A leucine on the face of a short helix, with a glutamine one turn away and charged residues on either side, marked the binding site on the lipoprotein LppC from Fundidesulfovibrio. The starting design was a helical minibinder of 63 residues. Every structure and every verdict on binding here came from computation, and none from measurement.

Target sequence, possibly a single domain of the protein: MKGFARAAFLAALFLFLAGAEARASALSVSSPAFKDGERMPRQSGCEGGDRSPPLQVVGVPGEAKSLAILMTEQDSPRGQQPLWIAYNLAPTYISIAENQPRTRQLKGGGMQIALGNAKPGYTGPCPPAGVTRRYLIEVFALDSLLDLPENATKQDFLLAVEGHILVRGWITGRYKK

Starting binder: MSAVEILERIIRSPYLLAMFSSEEELERFIDRKRAEAGPDLERFERLAERLRAEYRERERAAA

Predicted starting complex, target first:
């Protein structure tokens, strides 16, 4: 089993190249609930109560003033539909708990958007039965706080973050109903 | 920032242009911003047409 020593060497080389690519995109996003590119837990979808997944964030610069989250459904024929926008999170909130409350304001700081006139906050994956779709969760480290209305659109959010992004990262999940 | 300035930003930014994932999203955005154009409406409409062209070129290149 010499593959571990070689994997560690290749992981170090891959980490250097991934570190360079991650510093270009720069923020590492992971979840204790699923691996990047793999299946999201059932509780995160519409069958399990729309519980936002827990997130871990590494690489937030010291000058960051806030974190923001955008989750989009990738494989919809109607385009990339937003399911979750949170912003003005504390830049130190790098271990983001599962099942964020569906409220405009978050207790520890931060705000959530009411997408499509639903309640503010996370709406879980709900693809057609038997269809697997991908869900991109982007995290932004920003040099400012944002001022957005409760019913802001994905475009309003992206316009507000443009020019303020210090670093960005993401994790992709799959979900099948 | 004015509606015209917003359209100019989007046209010049591949990041912002990518925020539109369908022509329907683009047109709804243009309609919302048209209401904010005020005295710059003629310039706004020219930039909106340019934005449509940039979006369609991106879609053709991605196909």
């Amino acid at each position: 089993m010499k593959g571990f020593a070689r994997a560690a060497f290749l992981a170090a080389l891959f980490l250097f190249l991934a570190g360079a690519e991650a510093r270009a995109s720069a923020l590492s996003v992971s979840s204790p609930a699923f691996k990047d590119g793999e299946r999201m837990p059932r509780q995160s979808g519409c069958e399990g109560g729309d519980r936002s997944p827990p997130l871990q964030v590494v690489g937030v610069p010291g000058e960051a003033k806030s974190l923001a989250i955008l989750m989009t459904e990738q494989d919809s024929p109607r385009g990339q539909q937003p399911l979750w926008i949170a912003y003005n999170l504390a830049p130190t909130y790098i271990s983001i708990a599962e099942n964020q409350p569906r409220t405009r304001q978050l207790k520890g700081g931060g705000m959530q958007i009411a997408l499509g006139n639903a309640k503010p906050g996370y709406t879980g994956p709900c693809p057609p039965a038997g269809v697997t779709r991908r869900y991109l969760i982007e995290v932004f480290a920003l040099d400012s706080l944002l001022d957005l209305p409760e019913n802001a659109t994905k475009q309003d959010f992206l316009l507000a973050v443009e020019g303020h992004i210090l670093v960005r990262g993401w994790i992709t999940g799959r979900y099948k109903k | 920032m004015s509606a015209v300035e917003i359209l100019e930003r989007i046209i010049r930014s591949p990041y912002l242009l990518a925020m539109f994932s369908s022509e329907e999203e683009l047109e709804r955005f243009i309609d919302r911003k048209r209401a904010e154009a005020g005295p710059d409406l003629e310039r706004f409409e020219r930039l909106a047409e340019r934005l449509r062209a940039e979006y369609r070129e991106r879609e053709r290149a991605a196909a």

The binder's I6, I10, L16, M19 and F29 gathered around that leucine, target L159, while its M19, F20, E25 and F29 met the glutamine, target Q155. This design served as the first running best.

## Step 1: E25R

With E25R in place, predicted binding was much weaker than for the running best. In the binder's third helix, E25 had formed a salt bridge with target K154 and a hydrogen bond to Q155. The variant had no reliable pose, but the charge reversal probably turned attraction to the lysine into repulsion.

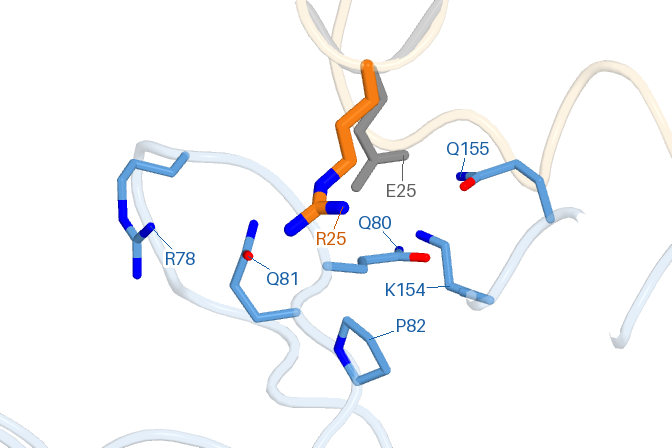
E25R overlaid on the earlier pose near target K154 and Q155, with the old side chain gray, the new one orange and target residues blue. In every panel, a dashed line is a polar contact in that particular model; a bond that most other predictions lack is treated as absent in the text.

## Step 2: F20W

F20W was predicted to be strongly unfavorable for binding. F20, in the loop after the binder's second helix, had rested against target Q155. With tryptophan the binder could not be placed confidently, perhaps because the larger ring did not fit a space suited to phenylalanine.

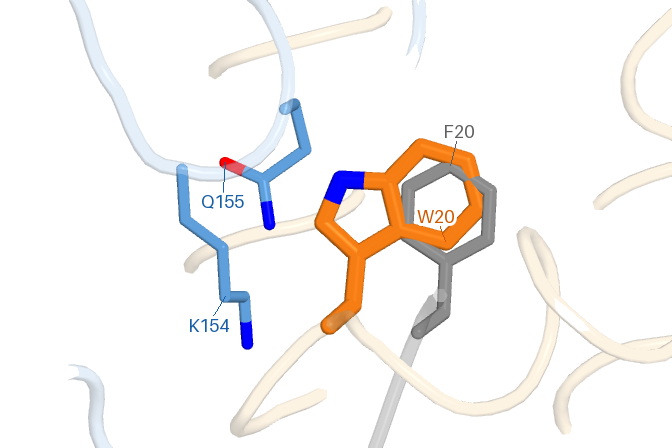
F20W beside target K154 and Q155.

## Step 3: M19Y and E25K

For M19Y with E25K, the prediction was highly unfavorable. M19, in the binder's second helix, had touched target Q155, L158 and L159 and made a backbone hydrogen bond to K154, the salt-bridge partner of binder E25. No dependable pose emerged, and the added bulk, the reversed charge or both could have been responsible.

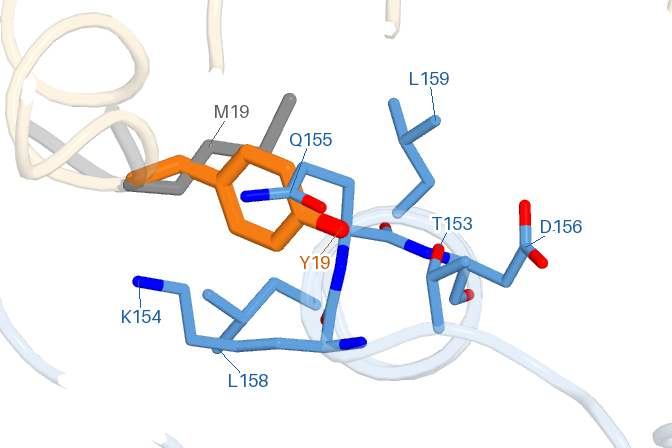
M19Y overlaid on the earlier pose, with target K154, Q155, L158 and L159.

## Step 4: R9Q

With R9Q, modelled binding fell far below that of the running best. From the binder's first helix, R9 had hydrogen-bonded to the backbone of target L159 and paired with E162. Glutamine is shorter and uncharged, so it probably could not do both jobs, though its own contacts remained uncertain.

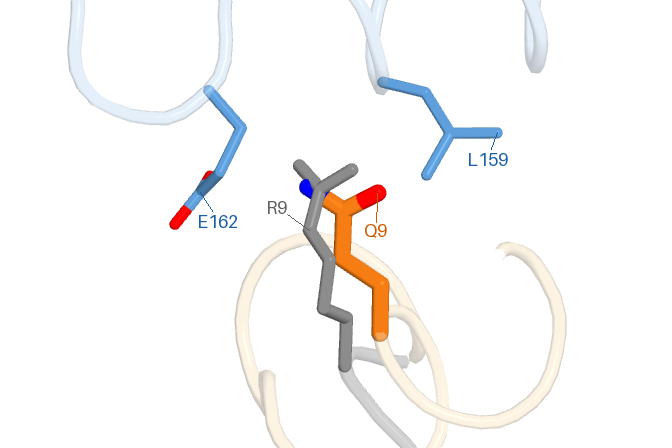
R9Q near target L159 and E162.

## Step 5: M19N and R32A

Together, M19N and R32A were computed to be very unfavorable for binding, and left no trustworthy pose. Asparagine put a polar group where methionine had met the target's leucines. Alanine removed a third-helix side chain that had hydrogen-bonded to target T153 and formed a salt bridge with D156. This step could not separate the two effects.

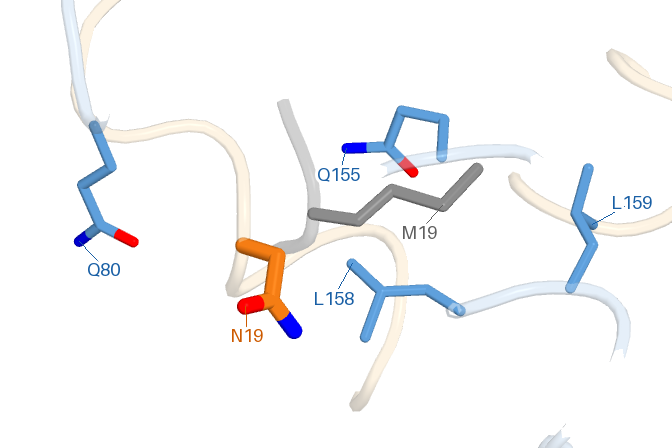
M19N among target Q155, L158 and L159.

## Step 6: M19L

The computed verdict on M19L was strongly unfavorable. Leucine kept the hydrophobic character with which methionine had met target L158 and L159, yet the binder's placement became uncertain. Hydrophobicity alone was apparently not enough here.

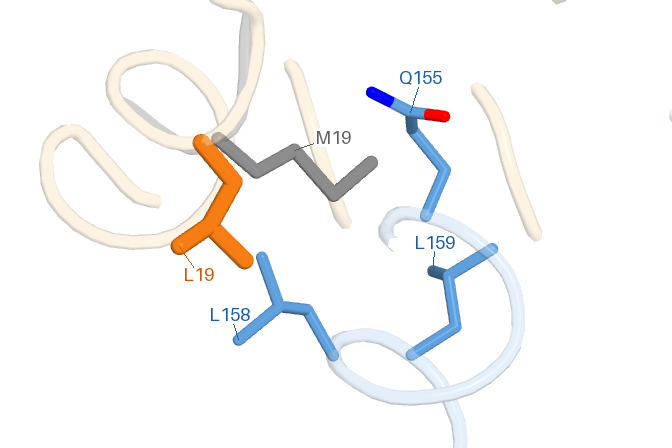
M19L overlaid on the earlier pose, facing target Q155, L158 and L159.

## Step 7: L16M

With L16M in place, binding was expected to be much weaker than for the running best. L16, in the binder's second helix, had lain against target L159 and E162. A flexible methionine may have filled that space less well than branched leucine, but there was no firm pose to check this against.

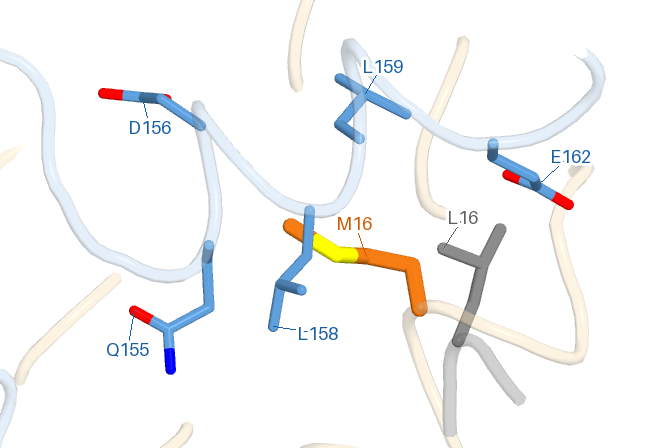
L16M near target L158, L159 and E162.

## Step 8: R32Y

R32Y was predicted to be unfavorable for binding, though less severely than the preceding edits. Tyrosine can donate a hydrogen bond, as arginine had to target T153, but cannot form a salt bridge with D156. The lost charge was a plausible cause, although the new contacts were unresolved.

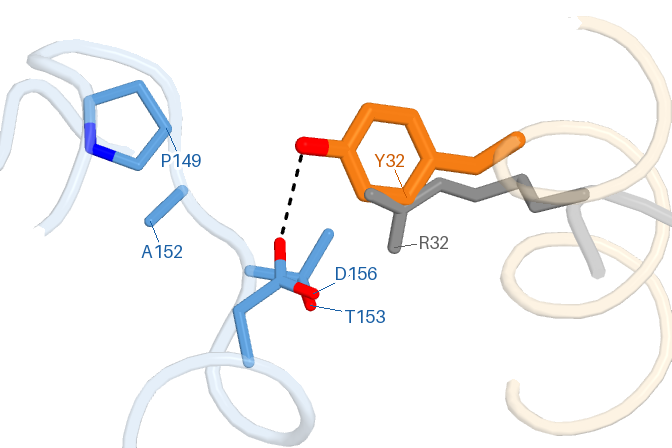
R32Y beside target A152, T153 and D156.

## Step 9: M19N

For M19N alone, the prediction was highly unfavorable, with no convincing pose. This edit was therefore enough for a large loss without R32A, its companion in step 5. A short polar amide was probably a poor substitute for methionine against target L158 and L159.

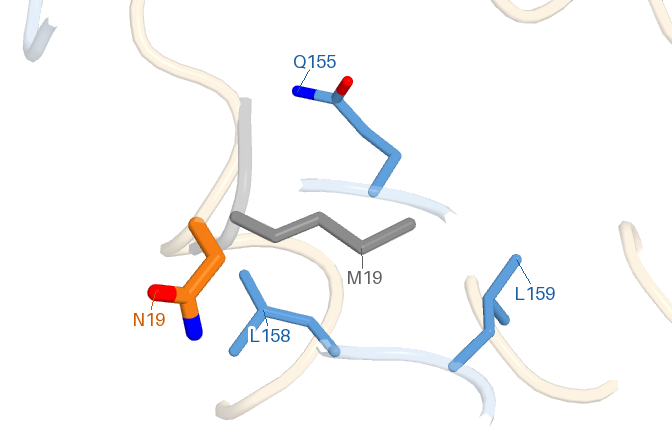
M19N overlaid on the earlier pose, with target Q155, L158 and L159.

## Step 10: M19I

With M19I in place, predicted binding was stronger than for the running best, and the edit was carried forward. Isoleucine kept the packing against target Q155, L158 and L159, while the backbone hydrogen bond moved from K154 to Q155. Elsewhere, binder Y15 gained a hydrogen bond to target E162, and binder I6 and L16 lost touch with target L159.

Leucine, with the same atoms, had fared badly here. The contrast suggested that shape mattered: isoleucine branches next to the backbone and may have seated the helix a little differently.

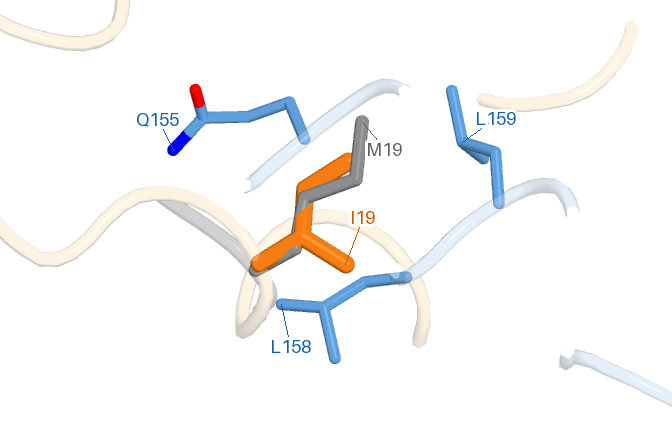
M19I against target Q155, L158 and L159, with the old binder overlaid on the new pose.

## Step 11: F29M

F29M was computed to be very unfavorable for binding. From the binder's third helix, F29 had covered both target Q155 and L159. The variant could not be positioned reliably, and a slender methionine probably could not replace the broad, rigid ring.

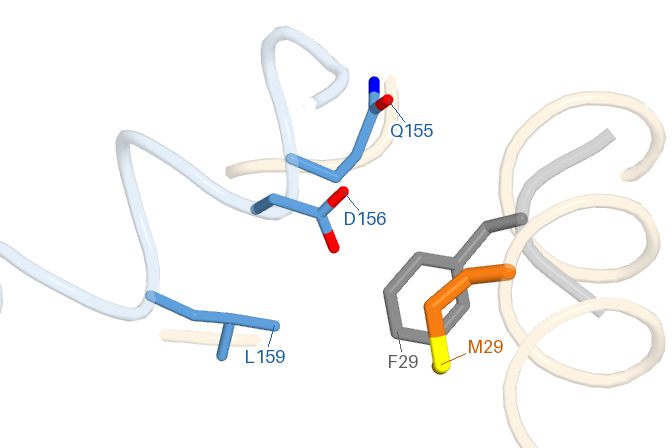
F29M near target Q155, D156 and L159.

## Step 12: S21K

The modelled effect of S21K was strongly unfavorable. In the running best, this loop serine nestled against target G79 and Q80 and hydrogen-bonded to K154 and the Q80 backbone. Lysine gave no credible pose, perhaps because it crowded that loop or brought a positive charge close to target K154.

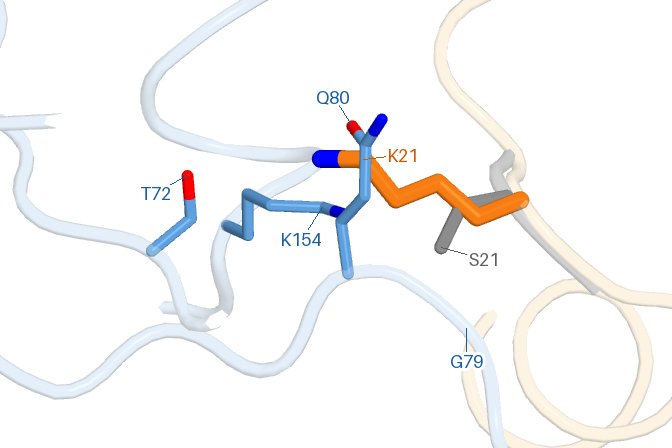
S21K overlaid on the earlier pose, beside target G79, Q80 and K154.

## Step 13: F20L

With F20L, predicted binding was far weaker than for the running best. Leucine still touched target Q155, but binder Y15 lost its hydrogen bond to target E162, and binder S21 its contact with target G79. Taken with F20W, this suggested that phenylalanine's particular shape helped position the neighboring parts of the binder.

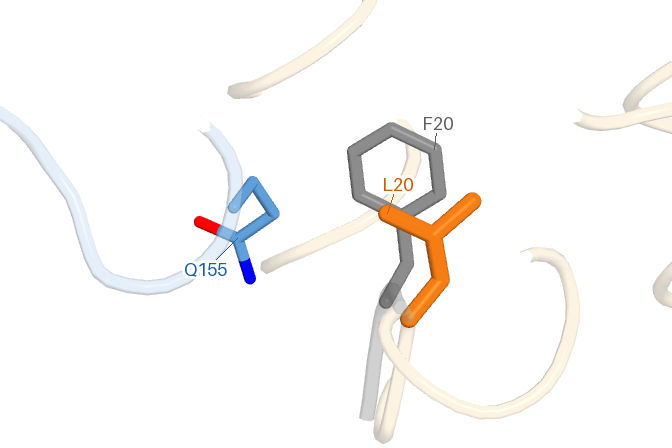
F20L against target Q155.

## Step 14: E25M

E25M was predicted to be highly unfavorable for binding and left the pose in doubt. Methionine could not reproduce glutamate's salt bridge to target K154 and is a poor hydrogen-bond partner for Q155. Since a neutral replacement also fared badly, losing these bonds might explain the earlier results at this position even without repulsion.

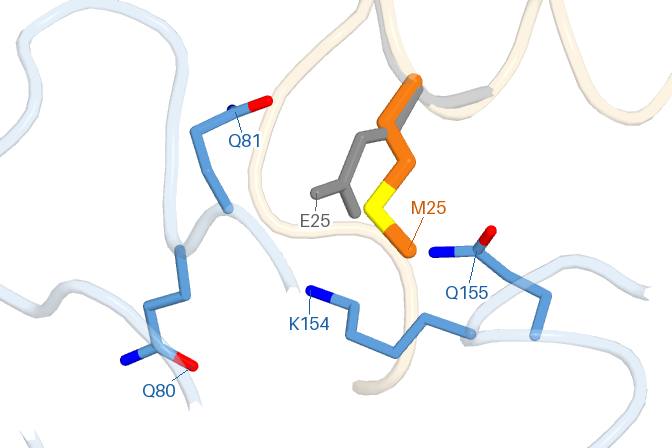
E25M overlaid on the earlier pose, near target K154 and Q155.

## Step 15: R28A

For R28A, the prediction was favorable, and it joined M19I in the running best. R28, in the binder's third helix, had sat close to target R78, another positive charge. Alanine made no lasting contact with the target, so the gain probably came from relieving repulsion.

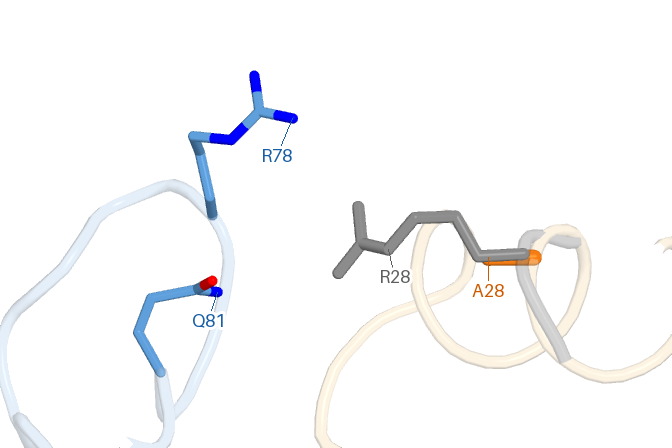
R28A near target R78 and Q81.

## Step 16: F29S

With F29S in place, modelled binding was much weaker than for the running best, and no clear pose was found. Small, polar serine offered little of the surface that phenylalanine had laid over target Q155 and L159. As with F29M, losing the ring was the likely cost.

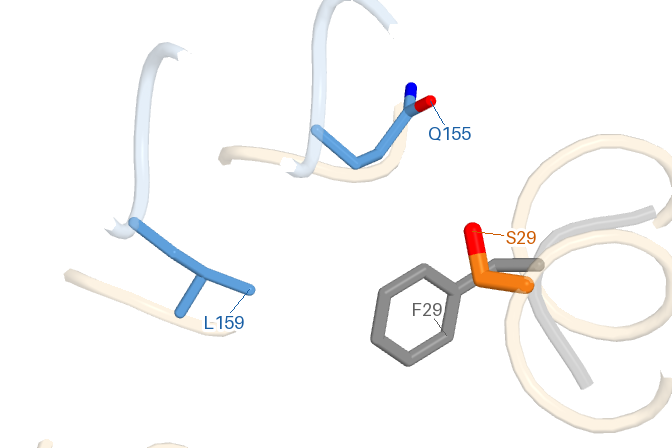
F29S facing target Q155 and L159.

## Step 17: I11L and Y15R

I11L and Y15R together were predicted to be favorable for binding, and both were kept. In the binder's second helix, R15 formed a salt bridge with target E162, replacing tyrosine's hydrogen bond and packing. Position 11, in the first helix, had no persistent target contact before or after. The new charge pair was a plausible explanation, but neither edit was tested alone.

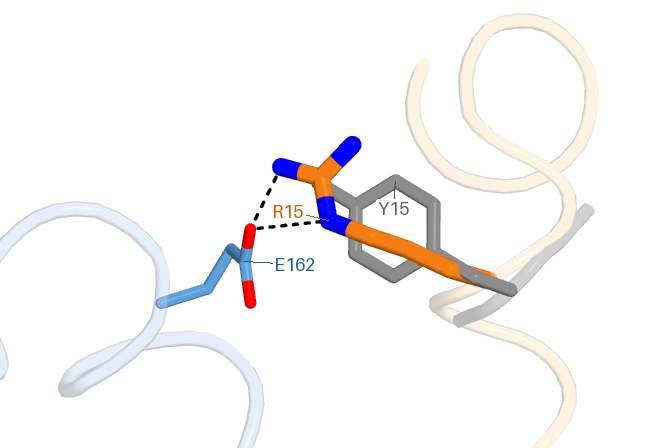
Y15R beside target E162.

## What the target wants from a binder

The overall best design carried I11L, Y15R, M19I and R28A. Its predicted binding was far better than at the start, and its interface was modelled with confidence.

Final binder: MSAVEILERILRSPRLLAIFSSEEELEAFIDRKRAEAGPDLERFERLAERLRAEYRERERAAA

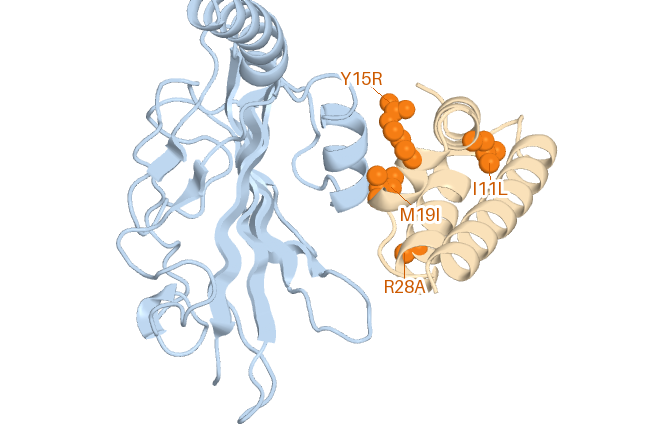
The final complex, with the target pale blue, the binder pale orange and side chains changed from the start as orange spheres.

At the center, the predictions favored closely fitted hydrophobic side chains over target Q155, L158 and L159: isoleucine at binder position 19 and phenylalanine at 20 and 29, flanked by I10 and L16. They disfavored polar residues at 19 and 29, and even conservative swaps such as M19L, F20L and L16M.

Around the rim, they favored complementary charge, with binder E25 facing target K154 and binder R32 facing target D156. The best design also paired its R15 with target E162, its E24 with target R78 and its K33 with target D156, though none of these three was tested separately. Arginine was preferred at binder position 9, reaching the backbone of target L159, and a small serine at 21, against target G79 and Q80. The predictions argued against a long, charged side chain at 21, against giving up the acid at 25, and against positive charge near target R78 or K154.